Mutating a minibinder against a Zn-ribbon OB-fold protein

A tryptophan in a loop is the most distinctive residue of this site on a Zn-ribbon domain-containing OB-fold protein from Paraburkholderia. Its sequence, possibly one domain of the full protein, is: MENILPSRHVDPVGRDTRNQLVLRGAVCCVCRCQVFPFSNVCPSCMGEQMSVEEFPRTGTLYSFTVMHVGPSEWRKPFAVGYVDLTNGVRVFAHLEGSRPLKIGATVELTDDVVPVGADQGVRPLFAFRSVGS

The starting binder had 67 residues: GKKEEEKEFLELVIAHLSEILASPRKKNEEKAVKALINMLKQVVKQFGLNLDDSEIEEIVSDYVAKN

All structures and effects described here were computed by a prediction model, not measured.

Two binder helices lay across the site, from the target's W74 and F92 to its loop around P37, P43 and M46. Each design was made from the template, the best binder so far, and compared with it.

The first design, L17E, replaced a helix 1 leucine that packed on the target's P37. It ranked worse. The glutamate only grazed target Y82, and the binder shifted, pulling its F9 off target P71 and W74. A charge probably suited this nonpolar contact poorly.

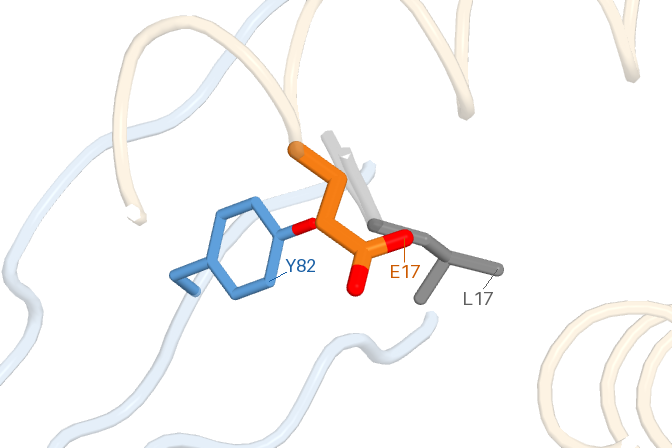
L17E near target Y82, with the old binder laid onto the new pose and the old side chain gray, the new one orange and target residues blue. Dashes in these pictures mark polar contacts in a single prediction; only those that persist from model to model count as bonds in the text.

In helix 2, F47 lay against target W74, F92, A93 and H94. Adding a hydroxyl with F47Y was predicted to destabilize the complex. Tyrosine kept only W74 and H94, and the binder's Q46 lost its hydrogen bond to the target's F92 backbone. The pocket may have had little room for a polar tip.

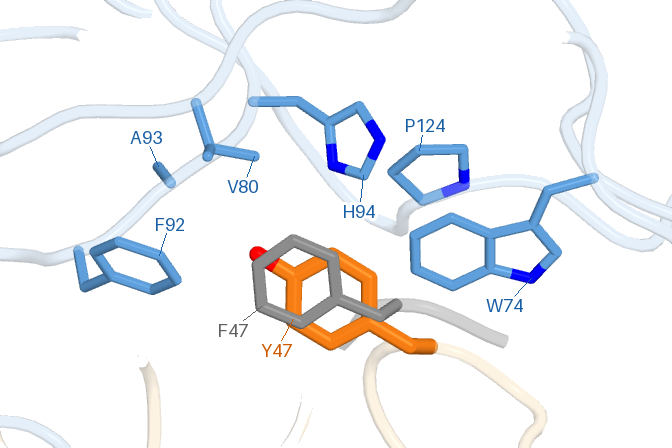
F47Y among target W74, F92, A93 and H94.

M39I changed a helix 2 methionine that rested on target P37 and S39. By the model, this design was far less likely to bind. Isoleucine reached the same two residues, but the binder's L17 and I20 lost target P37 and V35. Branching near the backbone may have disturbed packing that flexible methionine allowed.

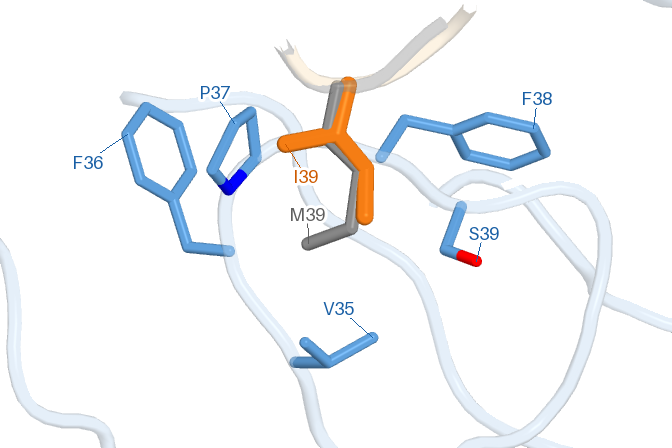
M39I beside target P37 and S39.

L12Y, in helix 1, replaced a leucine touching target F92. The ranking was essentially unchanged. Tyrosine packed on target M67 instead, suggesting that one nonpolar contact could substitute for another here.

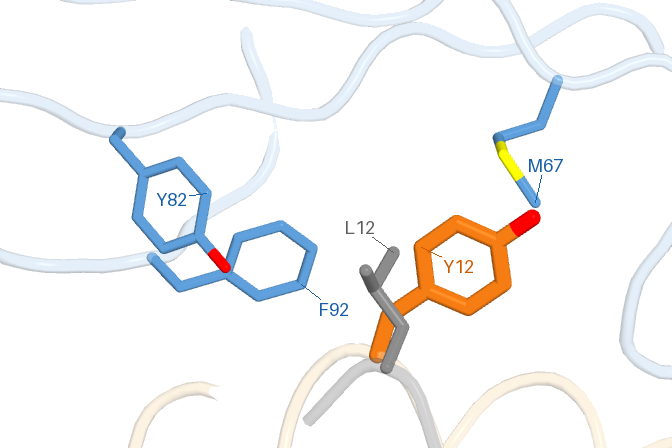
L12Y with target M67, Y82 and F92.

M39F put an aromatic ring in place of the methionine over target P37 and S39. It ranked far worse, and the model could not place the binder with confidence. Together with isoleucine, this suggested that the position needed a slender, flexible chain as well as hydrophobicity.

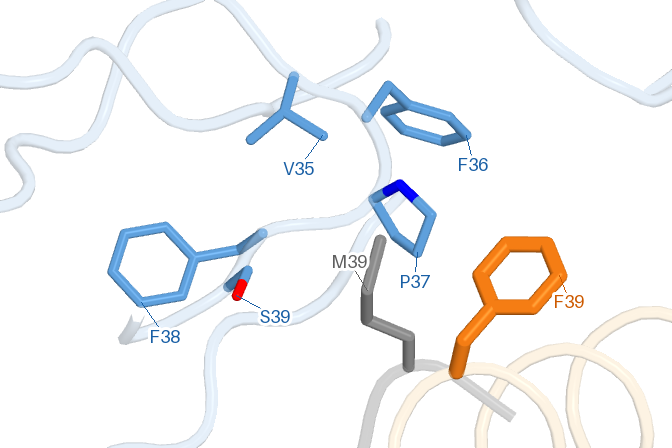
M39F with target residues V35 to S39.

The helix 1 residue I20 packed on target V35 and P43. I20D left the binder less likely to bind, by the model. Aspartate scarcely reached P43, probably being too short and too polar for this patch.

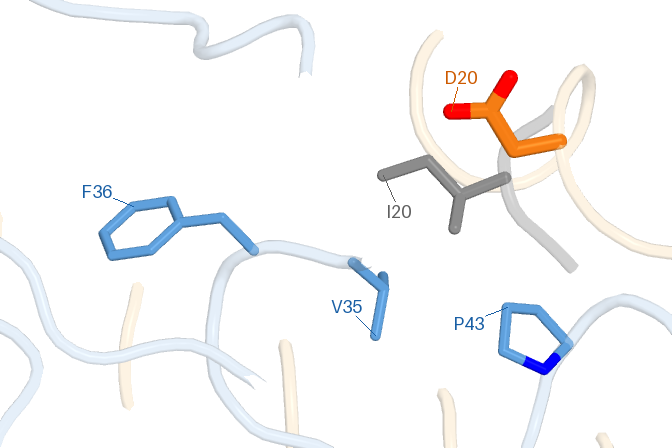
I20D near target V35, F36 and P43.

I20L exchanged the same isoleucine, over target V35 and P43, for its isomer. Predicted stability stayed about level. Leucine only brushed those residues and target F36, so nonpolar character seemed to matter more than a tight fit.

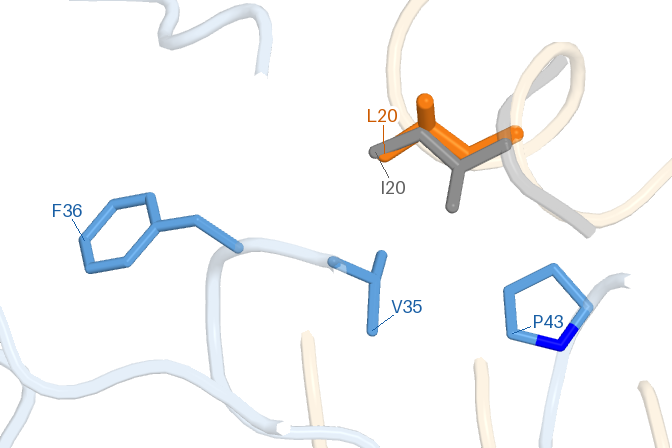
I20L near target V35, F36 and P43.

P24K replaced a helix 1 proline that contacted target M46. The design ranked worse. Lysine retained M46, packed on target S44 and hydrogen-bonded to its backbone. These added contacts did not explain the decline, although a charge may have been unwelcome here.

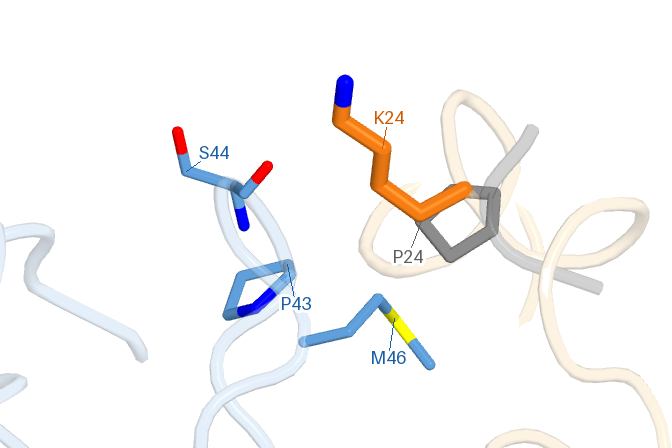
P24K with target P43, S44 and M46.

Nearby in helix 1, L21 made only glancing contact with target S39 and P43. L21F had no appreciable effect on the ranking. The ring packed on target V41, P43 and M46, but the binder's L17 lost target P37, perhaps cancelling the gain.

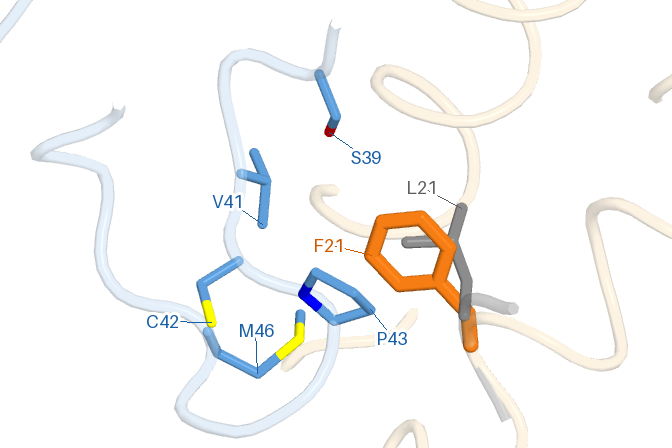
L21F beside target V41, P43 and M46.

I20P placed proline where isoleucine had met target V35 and P43. This mutation was predicted to destabilize the complex. Proline kept only P43, while the binder's H16 and L17 lost target F92 and P37. Lacking a backbone amide hydrogen, proline may have distorted the helix.

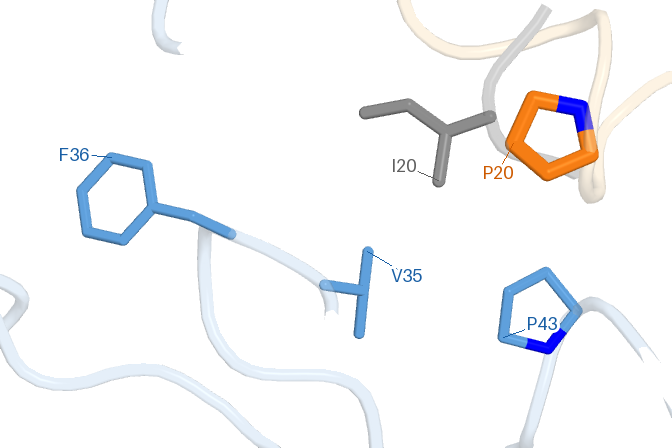
I20P near target V35, F36 and P43.

N50P altered a loop asparagine with no consistent target contact. The design ranked alongside the template. Proline also stayed clear of the target, and the loop apparently accommodated it.

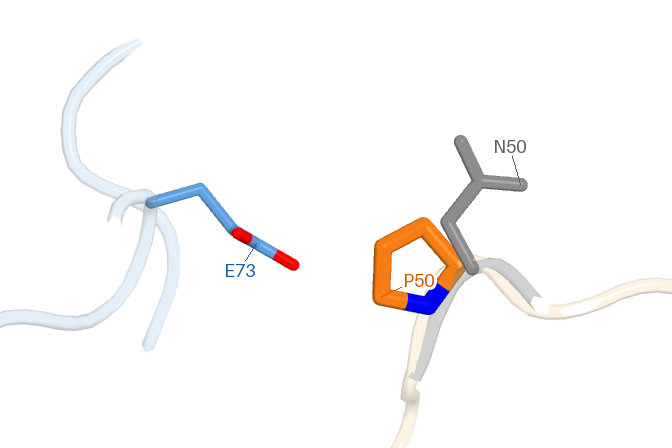
N50P with target E73.

Another loop residue, N28, lay just within reach of target M46. With N28M, the binder was about as likely to bind, by the model. Methionine found no lasting partner, so its nonpolar surface probably went unused.

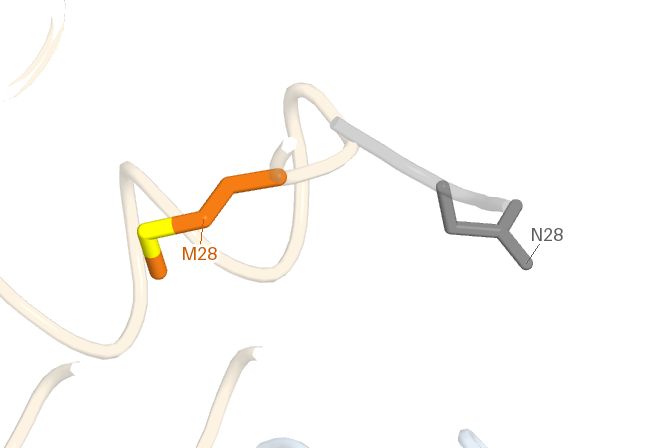
N28M, with the old binder laid onto the new pose and no target residue close enough to draw.

N38S shortened a helix 2 side chain that had no regular contact with the target. It ranked better and became the template. Serine made no steady contact either, and the binder's K31 lost a hydrogen bond to the backbone of target M46. The contacts offered no explanation for the gain.

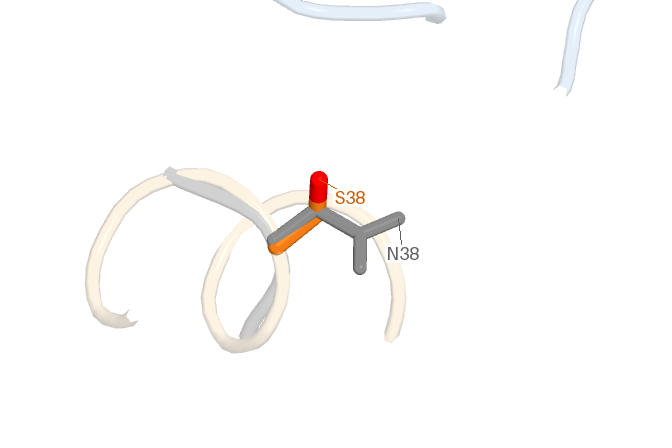
N38S, with no target residue close enough to draw.

In this template, the binder's P24 touched target P43 and M46. P24L left predicted stability much the same. Leucine kept both and added target V41, while the binder's I20 and A35 lost target V35 and V41. Unlike lysine, a nonpolar replacement was tolerated, but it seemed only to redistribute the packing.

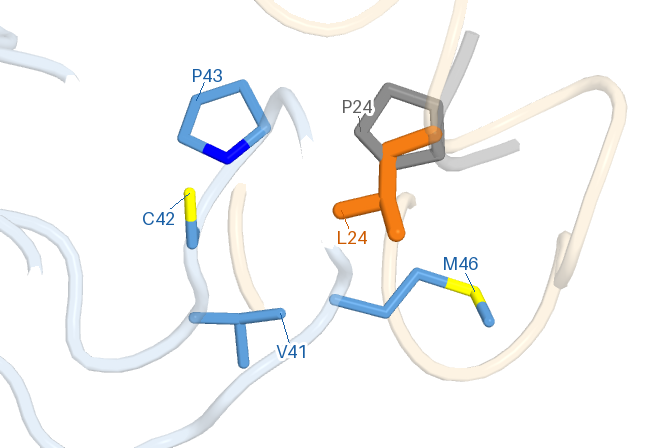
P24L with target V41, P43 and M46.

L40S replaced a helix 2 leucine that did not consistently touch the target. The mutation was predicted to stabilize the complex and was carried forward with N38S. Serine remained off the interface, but helix 1 contacts changed: the binder's E5 gained target G70 and P71, and its F9 traded target F92 for V80. The smaller side chain may have let the helices settle differently.

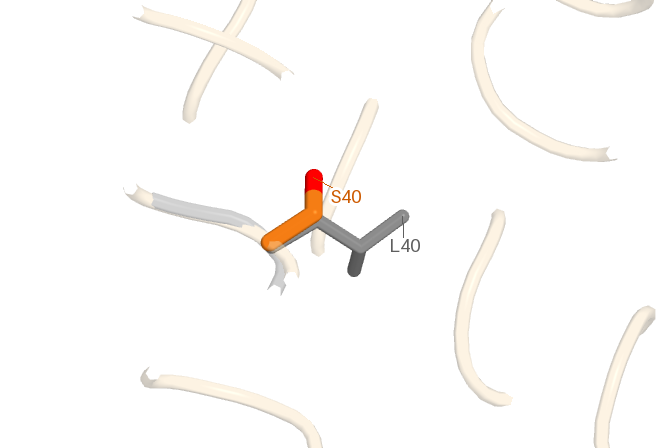
L40S, with no target residue close enough to draw.

The binder's K41, in helix 2, sat near the similarly charged R8 of the target. K41L ranked about the same. Leucine removed that charge and lightly touched target S7, suggesting that any repulsion had cost little.

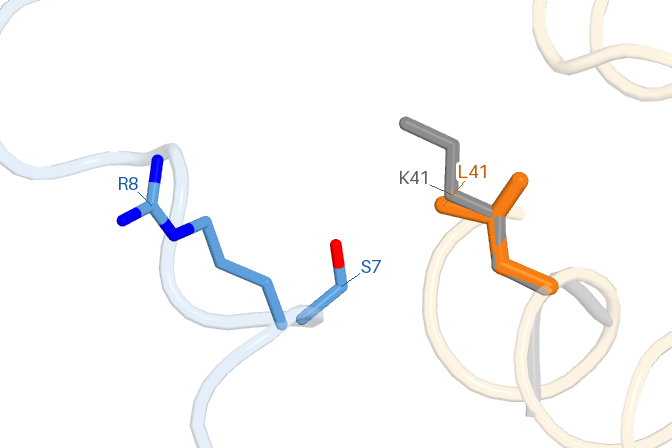
K41L near target S7 and R8.

E29P changed a helix 2 glutamate without a stable target contact. By the model, binding was about as likely as before. Proline made no steady contact and was probably tolerated because it fell at the start of the helix, where its amide need not donate a hydrogen bond.

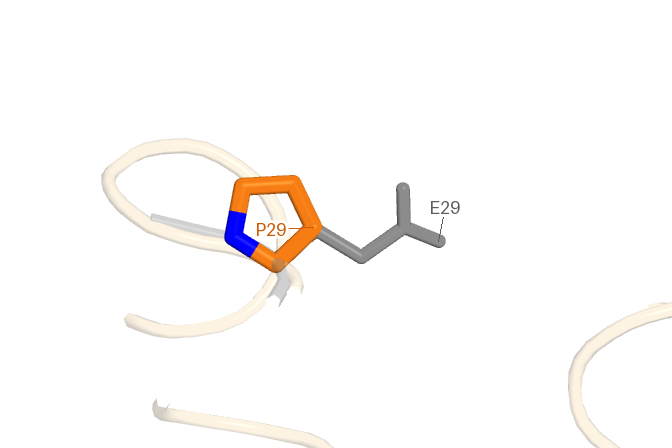
E29P, with no target residue close enough to draw.

K41D reversed the charge of the lysine near target R8. The ranking hardly moved. Aspartate packed against R8, but the binder's K45 lost its salt bridge to target D11 and its contact with L125. As with leucine, the charge at this position seemed to matter little overall.

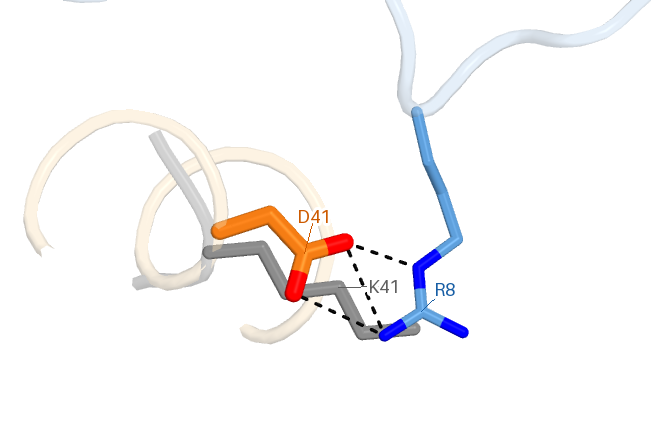
K41D beside target R8.

F9M replaced the helix 1 phenylalanine nestled among target P71, W74, F78 and V80. It ranked worse. Methionine held only W74 and F78, probably because a narrow chain could not cover the pocket as a ring did.

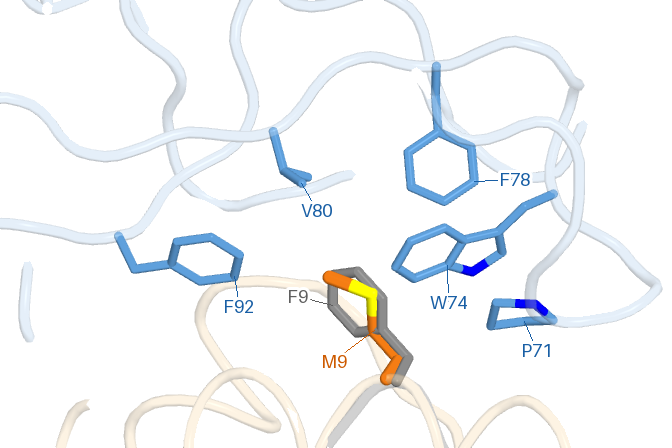
F9M among target P71, W74, F78 and V80.

The best design was N38S/L40S, which ranked far better than the start and had a confidently predicted interface. Its sequence was: GKKEEEKEFLELVIAHLSEILASPRKKNEEKAVKALISMSKQVVKQFGLNLDDSEIEEIVSDYVAKN

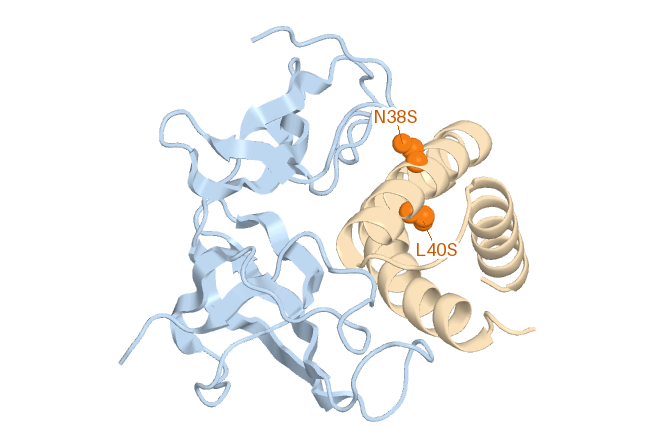
The final complex, with the target pale blue, the binder pale orange and the N38S/L40S side chains as orange spheres.

For this target, the predictions favored phenylalanine at binder positions 9 and 47, both against the target's W74, and methionine at 39 over its P37 and S39. They favored leucine over glutamate at binder position 17, isoleucine or leucine at 20, and proline or leucine at 24, along the target's nonpolar loop. Serine was preferred at binder positions 38 and 40, apparently through indirect effects.

The modelled interface also retained polar contacts from binder residues that were never mutated. K31 and K45 formed salt bridges with target E48 and D11, while Q42 and Q46 hydrogen-bonded to the target backbone at F38, F92 and L125. The predictions argued against glutamate at binder position 17, aspartate or proline at 20, lysine at 24, methionine at 9, tyrosine at 47 and, most strongly, isoleucine or phenylalanine at 39.